# Side-chain swaps in a nanobody against a bacterial ubiquitinyl hydrolase 1

The target was ubiquitinyl hydrolase 1 from bacteria: MRLWHSELIPFLPKSQLLAQWRELNSIFKKQDQHILINYIYEYPKEDLYCYTALVLEEMRNRHINIRTIDKMEHYFENVQPSSIYEPFKQHHDIQYLTICYFNLLEKYIRGQKDFTSDQFENLKHFYEEKKEQLN

The starting nanobody, numbered sequentially rather than by an antibody scheme, was: QVQLVETGGGLVQPGGSLRLSCTASGFVIGLAAMNWVRQAPGKGLEWLSGILILLGQIFYADSVKGRFTISRDNAKNTLYLQMNSLQPDDTAVYFCARSRYVNNIGDPAYWGQGTQVTVSS

Modelled complex:
Amino acid sequence: MRLWHSELIPFLPKSQLLAQWRELNSIFKKQDQHILINYIYEYPKEDLYCYTALVLEEMRNRHINIRTIDKMEHYFENVQPSSIYEPFKQHHDIQYLTICYFNLLEKYIRGQKDFTSDQFENLKHFYEEKKEQLN
Amino acid sequence: QVQLVETGGGLVQPGGSLRLSCTASGFVIGLAAMNWVRQAPGKGLEWLSGILILLGQIFYADSVKGRFTISRDNAKNTLYLQMNSLQPDDTAVYFCARSRYVNNIGDPAYWGQGTQVTVSS
Repeated sequence: MRLWHSELIPFLPKSQLLAQWRELNSIFKKQDQHILINYIYEYPKEDLYCYTALVLEEMRNRHINIRTIDKMEHYFENVQPSSIYEPFKQHHDIQYLTICYFNLLEKYIRGQKDFTSDQFENLKHFYEEKKEQLN
Repeated sequence: QVQLVETGGGLVQPGGSLRLSCTASGFVIGLAAMNWVRQAPGKGLEWLSGILILLGQIFYADSVKGRFTISRDNAKNTLYLQMNSLQPDDTAVYFCARSRYVNNIGDPAYWGQGTQVTVSS
């Protein structure tokens, strides 16, 4: 269980995007405790709100419609975000981006069926460009 | 209980302006895709505008683009429709509606009772 780096959400293969949505719903319901995600509870709920919106927007862009779920509404019932911002900014740094990229590369190399060569090339170009901007 | 209450309707002269408000209860308006819809006398429902969650992508029907502006205030849990350059054929009952899907506009599932807007000399 992990949250992919927020900037990689548009580049996820469909199976990983759907899995991310399921993992978010588990967090809304159970407030899961896991070494790879526990950092999210050190941020305001507004960060997870922003992250969730990125996932839902990407699903919409891919024509995947999602009905409202009570557990999401309960989890965010007192959240009033005042602005749009990059969620989990400190944790989702260039090192985290690199870890996430190489995990997606491994999935591609192992022949994940919903990860086309064009989709992976888009991911690779984004990662390489992002790395160069920080040098 | 999901409730939507529209206010701000009334009588206005052609060329005039009104701002409609829709106060939501029972849910967080920023976590729903929201719409404005109207029904003119003896006519069907006409979708006017919608706004998506968080990043707030906004959509308008061609009939109102440039004259109407949708917005929301998450702190007040309220949706707005600013209507400018009103004409007699804008006369209708205006409804605030929550979409069936959290991540897409249209397909209203929850409706307010509506507010009457009348444009006449």

Every structure and outcome described here was a computational prediction, and none came from an assay.

## 1. Y101->R and N103->G

The starting nanobody served as the first template, and two swaps were made in its CDR3. Y101->R replaced a ring lying against target loop residues N65, I66 and R67. N103->G removed an amide that hydrogen-bonded to the target backbone at L56, I64 and I66.

Scoring the pair suggested much poorer binding, and the model could no longer place the nanobody reliably. Glycine has no side chain to supply those hydrogen bonds, and arginine would have brought positive charge toward the target's R67. Either could have been responsible.

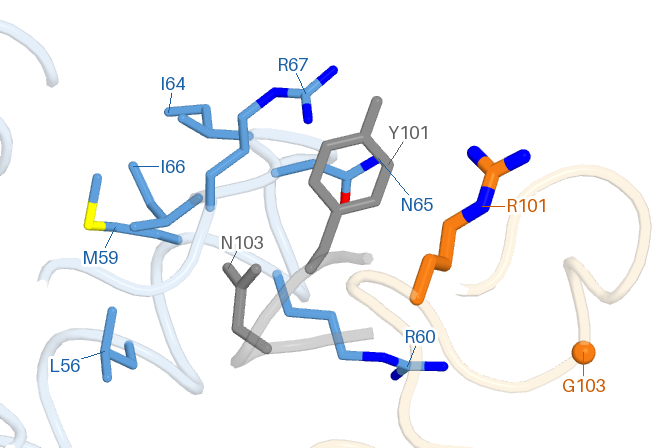
Y101->R and N103->G laid onto the template's pose, with old side chains gray, new ones orange and target residues, including L56, I66 and R67, blue. Only one of the repeated predictions is pictured each time, with dashes for its possible hydrogen bonds; the text goes by what most predictions agree on, which may be fewer bonds.

## 2. L52->S, Y101->R and N103->S

This design combined Y101->R with N103->S and with L52->S, which replaced a CDR2 leucine resting against the target's R60. Given these swaps, the nanobody was predicted to bind far worse.

No dependable pose emerged. Serine can form hydrogen bonds, but at position 103 it may have been too short to reach the target backbone. The accompanying swaps left that inference uncertain.

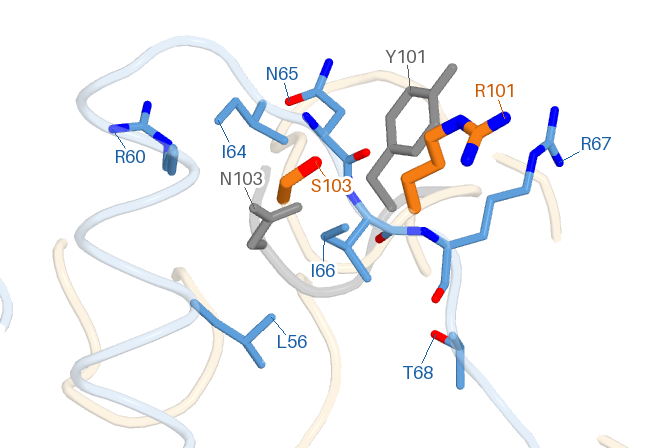
N103->S and Y101->R on the template's pose, near target L56, R60 and I64 to T68.

## 3. F27->K and G30->V

In CDR1, F27->K replaced a ring that only grazed the target's E73, and G30->V put a side chain on a residue whose backbone hydrogen-bonded to target Y49. Adding both was expected to make binding much weaker.

The binding geometry became uncertain. Phenylalanine at this point often supports the fold of CDR1, and valine, which branches close to the backbone, cannot adopt all the conformations open to glycine. Either swap might have distorted the loop.

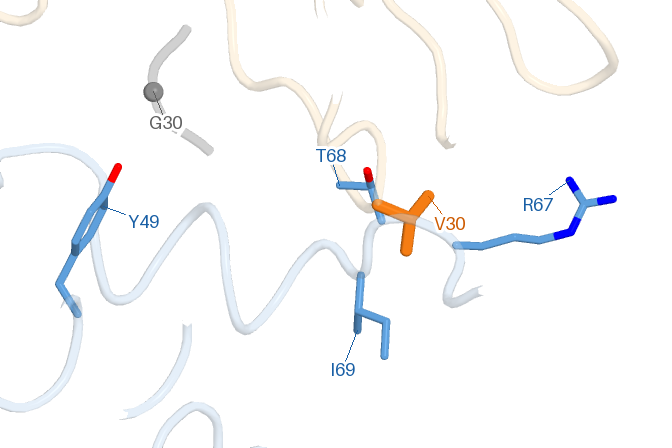
G30->V on the template's pose, with target Y49, R67, T68 and I69.

## 4. V102->L and N104->G

V102->L lengthened a CDR3 residue that sat against target L56 and I66 and paired its backbone with that of I66. N104->G removed a side chain that touched and hydrogen-bonded to target N65. By the model's reckoning, the variant was a far weaker binder than the template.

Its contacts could not be assigned with confidence. Leucine may have crowded the backbone pairing, or glycine may have loosened the loop while giving up the bond to N65.

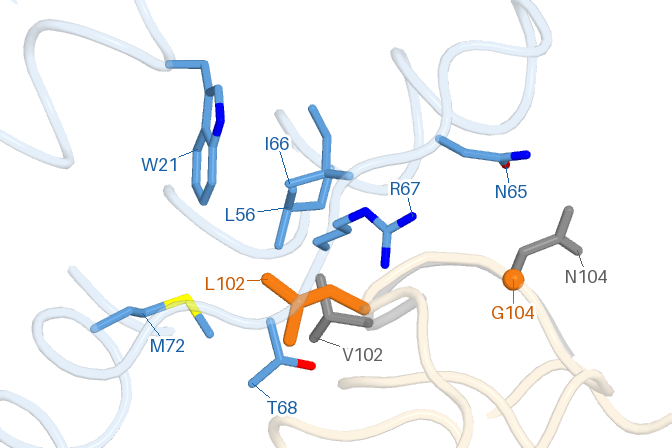
V102->L and N104->G with target L56, N65, I66, T68 and M72.

## 5. N104->W

N104->W alone exchanged the amide bonded to target N65 for a bulky indole. Scoring this swap suggested much poorer binding.

The model found no convincing placement. With nothing else changed, the loss belonged to position 104, where tryptophan probably could neither fit beside the target loop nor reproduce asparagine's hydrogen bond.

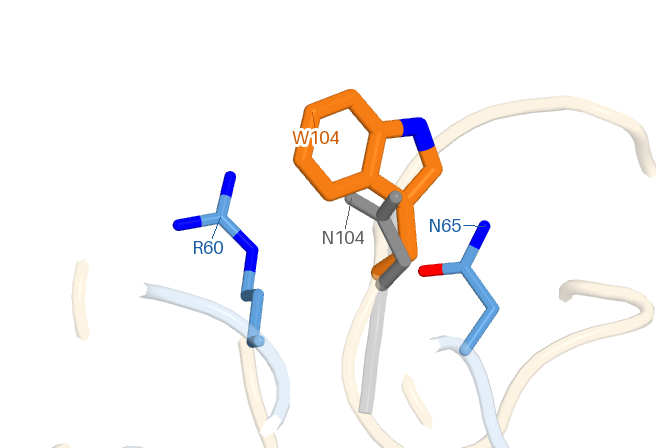
N104->W on the template's pose, beside target R60 and N65.

## 6. L55->I

L55->I moved the branch point of a CDR2 side chain that touched E57, on a target helix, and I84, in a target loop. With this swap, the model expected the nanobody to bind better, and the design became the template.

I55 stayed against E57 but left I84. Elsewhere, binder Q57 gained a hydrogen bond to target E57, and binder N74 met target P81. The benefit may therefore have come from a small resettling of the nanobody, since isoleucine itself gained no partner.

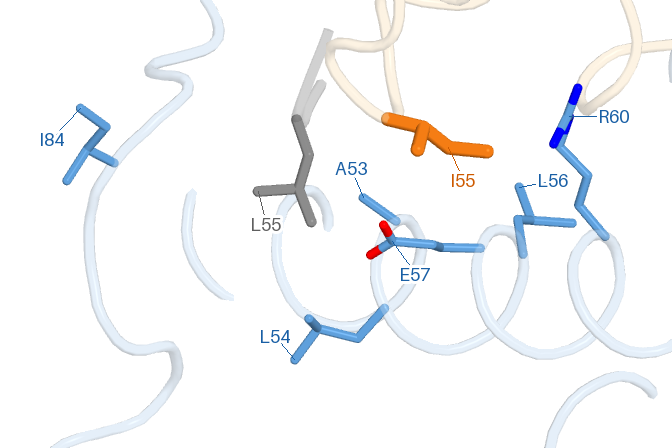
L55->I among target A53, L56, E57, R60 and I84.

## 7. I53->K, L54->E and N103->M

I53->K and L54->E put charges into CDR2, where I53 had brushed target Y49 and L54 had lain against target Y49, A53 and L56. N103->M replaced the CDR3 amide that held the target backbone. Adding all three was predicted to weaken binding greatly.

No reliable complex was modelled. Burying glutamate on a largely nonpolar helix face would be costly, and methionine cannot donate asparagine's side-chain hydrogen bonds, so more than one cause was plausible.

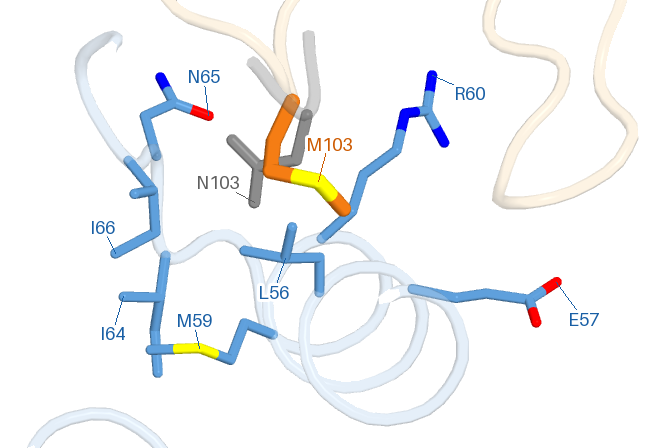
N103->M on the template's pose, near target L56, R60, I64 and I66.

## 8. N103->S and P108->M

N103->S shortened the side chain bonded to the backbone of target L56, I64 and I66. P108->M changed a CDR3 proline that had no lasting contact with the target. The model judged this variant a much weaker binder than the template.

The pose was again unresolved. Loss of the amide was a likely reason, consistent with the earlier swaps at position 103, although removing proline could also have made CDR3 too flexible.

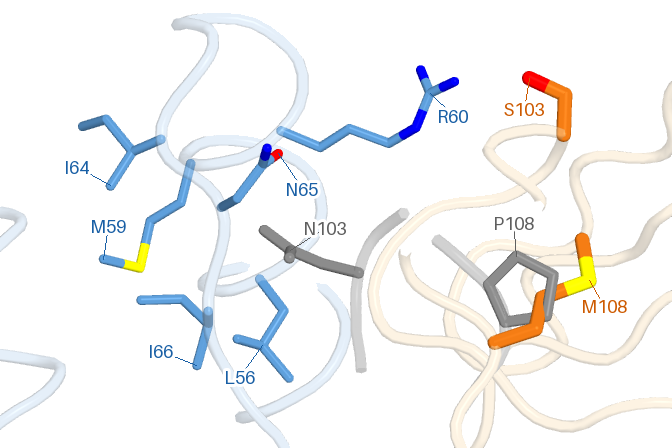
N103->S and P108->M on the template's pose, with target L56, R60, I64 and I66.

## 9. Y101->Q

Y101->Q replaced the ring lying along target N65, I66 and R67 with a flexible, neutral amide. Scoring it suggested far poorer binding.

The nanobody had no well-defined position on the target. Because this lone swap added no charge, repulsion was not needed to explain a loss at position 101. The broad, flat surface of tyrosine seemed to matter in itself.

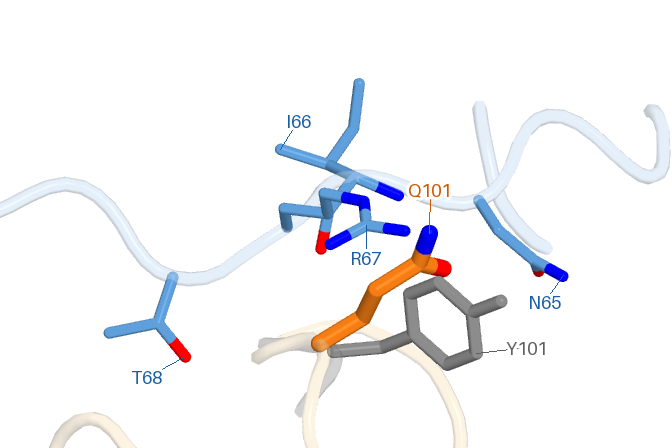
Y101->Q on the template's pose, beside target N65 to T68.

## 10. I55->L and Y101->R

I55->L restored the starting leucine next to target E57, while Y101->R took the ring away from target N65, I66 and R67. Given both, the nanobody was expected to bind much worse.

No trustworthy pose remained. Leucine 55 had been compatible with a defined interface in the starting design, which pointed to arginine 101 as the main cause, probably through lost ring packing and perhaps repulsion from R67.

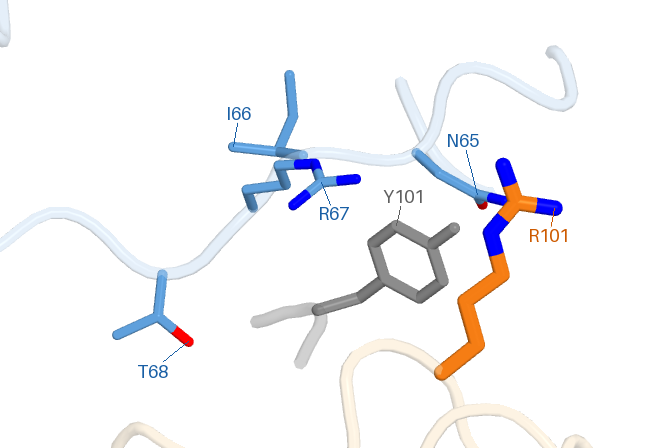
Y101->R on the template's pose, beside target N65 to T68.

## 11. L31->V, L52->I and L54->F

L31->V shortened a CDR1 residue touching target Y49, M72, E73 and F76. In CDR2, L52->I reshaped the contact with target R60, and L54->F enlarged the residue lying on target Y49, A53 and L56. Adding the three was predicted to tighten binding, and all passed into the new template.

F54 kept leucine's partners and also reached target T52, M72 and F76, while V31 retained only E73 and I52 stayed on R60. Binder N74 drew away from target P81, as did binder N103 from target N65. The ring appeared to occupy nonpolar surface vacated by residue 31, though no swap could be credited separately.

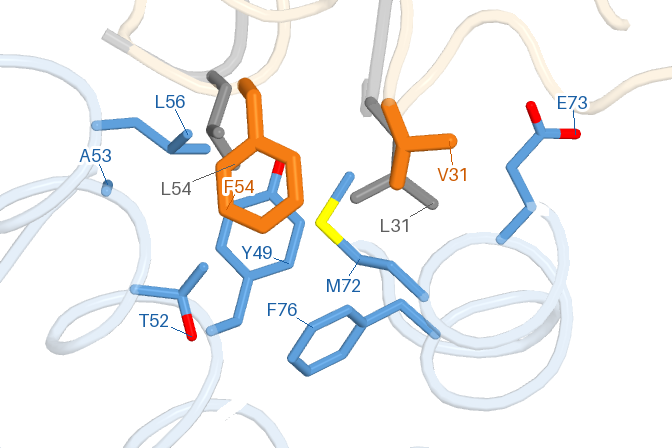
L54->F and L31->V against target Y49, T52, A53, L56, M72, E73 and F76.

## 12. R100->A

R100->A trimmed a CDR3 arginine that lay against target R67 despite their like charges, and whose backbone hydrogen-bonded to that of target T68. By the model's reckoning, the variant was about as good a binder as the template, which was kept.

A100 preserved the backbone bond and lost the contact with R67. Relief of repulsion may have offset the lost packing, or the side chain may simply have contributed little.

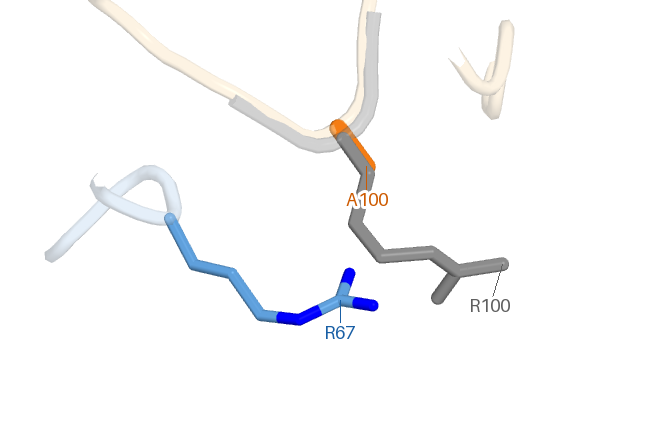
R100->A beside target R67.

## 13. F54->R and Y101->N

F54->R replaced the ring covering target Y49, T52, A53, L56, M72 and F76, and Y101->N replaced the one along target N65 to R67. Scoring the two suggested much poorer binding.

The model settled on no credible arrangement. Arginine's charge probably suited the nonpolar patch poorly, and asparagine offered far less packing surface than tyrosine, but their effects could not be separated.

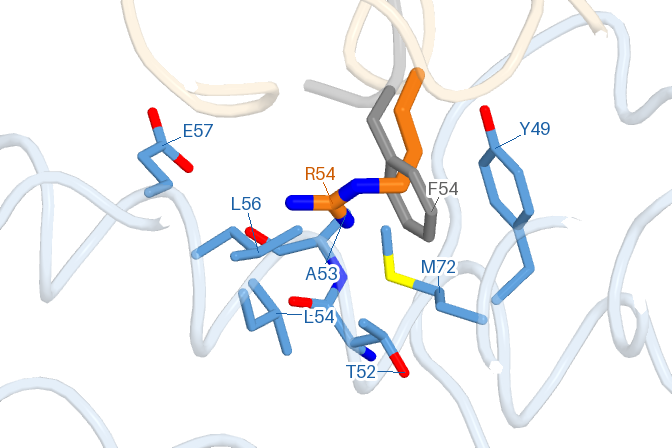
F54->R on the template's pose, among target Y49, T52, A53, L56 and M72.

## 14. I52->D, F54->I and N103->W

I52->D placed an acid where the binder touched target R60, and F54->I shrank the side chain on the nonpolar patch. N103->W put an indole where the amide had bonded to the target backbone. With these swaps, the nanobody was predicted to bind far worse.

Its placement was too uncertain to show whether aspartate paired with R60. Tryptophan was probably too large for the asparagine's site, and both CDR2 swaps could have cost packing.

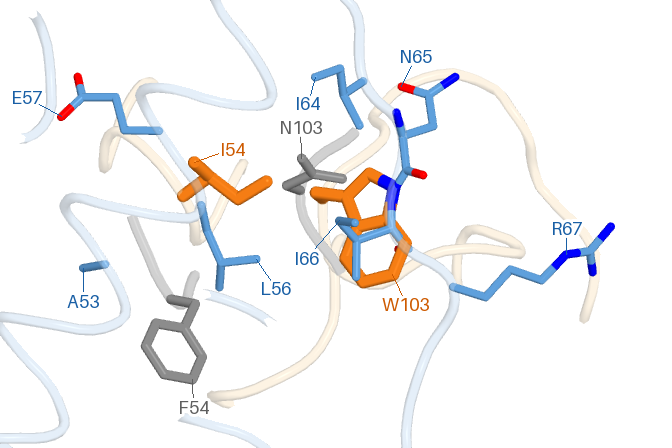
N103->W and F54->I on the template's pose, near target A53, L56 and I64 to R67.

## 15. I52->E and V102->N

I52->E offered a longer acid at the contact with target R60. V102->N made polar a residue nestled among target L56, I66, T68 and M72. Adding the pair was expected to make binding much weaker.

The nanobody adopted a different pose, in which E52 had no consistent partner. N102 hydrogen-bonded to target S82 and the backbone of I84, and leaned on target Y85. These bonds came at the expense of the pairing with I66, perhaps because the original nonpolar site disfavored an amide, though the glutamate may also have contributed.

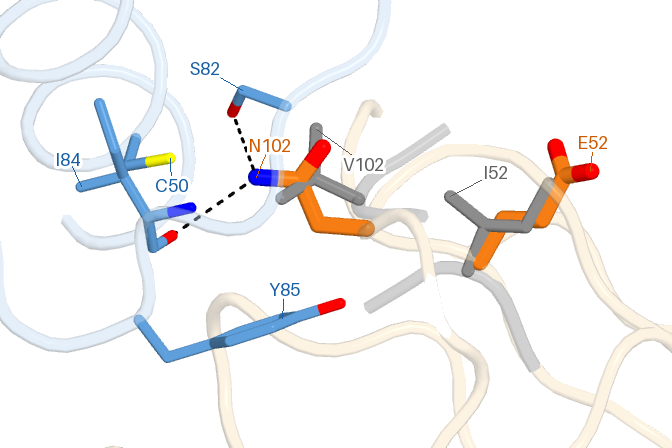
V102->N and I52->E, with the template laid onto the variant's pose, near target C50, S82, I84 and Y85.

## 16. G30->L and F54->L

G30->L added a side chain where CDR1 had offered only a backbone hydrogen bond to target Y49. F54->L returned leucine to the patch formed by target Y49, T52, A53, L56, M72 and F76. The model rated the variant a stronger binder, and it became the template.

L30 kept the backbone bond and settled against target Y49 and V79. L54 gave up M72 and F76, but binder V31 now reached both. Nonpolar coverage thus seemed to have been extended and redistributed between the loops, although neither swap was tested alone.

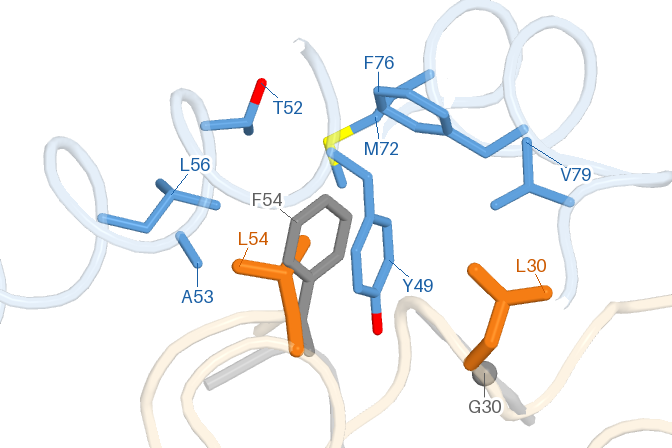
F54->L and G30->L with target Y49, T52, A53, L56, M72, F76 and V79.

## 17. L30->E and V31->I

L30->E put a charge on the residue touching target Y49 and V79, and V31->I enlarged its neighbor, which met target Y49, M72, E73 and F76. Scoring these swaps suggested far poorer binding.

E30 held on to Y49 but lost V79, and I31 lost Y49. Binder V28, L54 and R98 also parted from target E73, T52 and T68, respectively. A carboxylate on nonpolar surface, extra bulk at position 31, or both may have eased the interface apart.

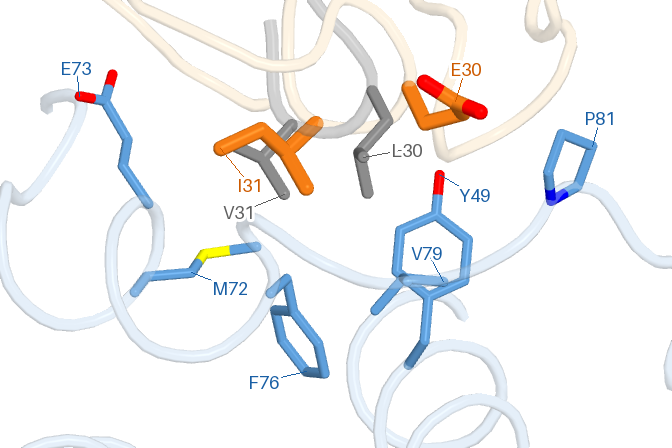
V31->I and L30->E with target Y49, M72, E73, F76 and V79.

## 18. Y101->N

Y101->N, this time alone, removed the ring from target N65, I66 and R67. Given this swap, the nanobody was predicted to bind much worse.

No secure pose was found. Asparagine fared as glutamine and the arginine-bearing designs had, supporting the inference that this target loop favored an aromatic face.

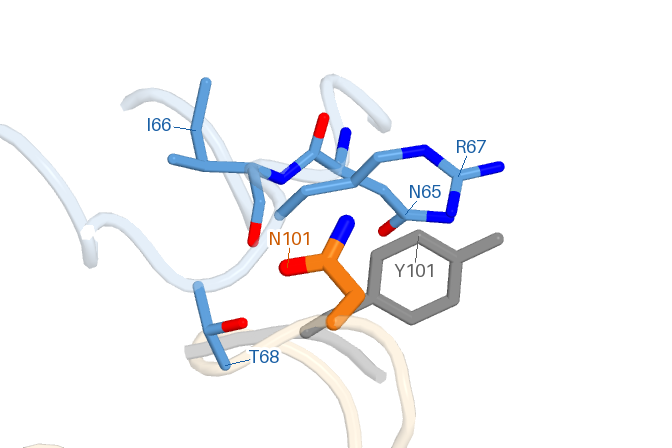
Y101->N on the template's pose, beside target N65 to T68.

## What the predictions favored

Design 16 was the best overall, with a confidently modelled interface and far better predicted binding than the start. It carried G30->L, L31->V, L52->I and L55->I.

Its sequence was: QVQLVETGGGLVQPGGSLRLSCTASGFVILVAAMNWVRQAPGKGLEWLSGIIILIGQIFYADSVKGRFTISRDNAKNTLYLQMNSLQPDDTAVYFCARSRYVNNIGDPAYWGQGTQVTVSS

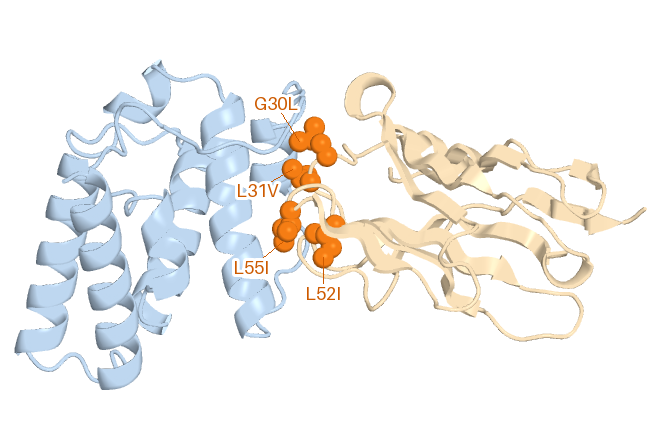
The whole final complex, with the target pale blue, the binder pale orange and the side chains that differ from the start as orange spheres.

Along the target loop from I64 to T68, the predictions favored leaving binder residues 101 to 104 intact. That meant an aromatic ring at 101, a compact nonpolar residue at 102 with its backbone paired to target I66, and small amides at 103 and 104 to bond with the target backbone and N65. Every design that altered this stretch fared far worse, although only 101 and 104 were tested singly. The side chain at 100 appeared dispensable, and the salt bridge from binder R98 to target E73 was present but never probed.

On the target's helices and nearby V79, the predictions favored medium-sized nonpolar side chains from CDR1 and CDR2: leucine at 30 and 54 and valine at 31 around target Y49, and isoleucine at 52 and 55 against target R60 and E57. They disfavored designs with charges at 30, 52 or 54, even an acid offered to R60, though those swaps always came with others. The clearest things to avoid were trading the ring at 101 for a polar, nonaromatic side chain and putting a bulky residue in place of the amide at 104.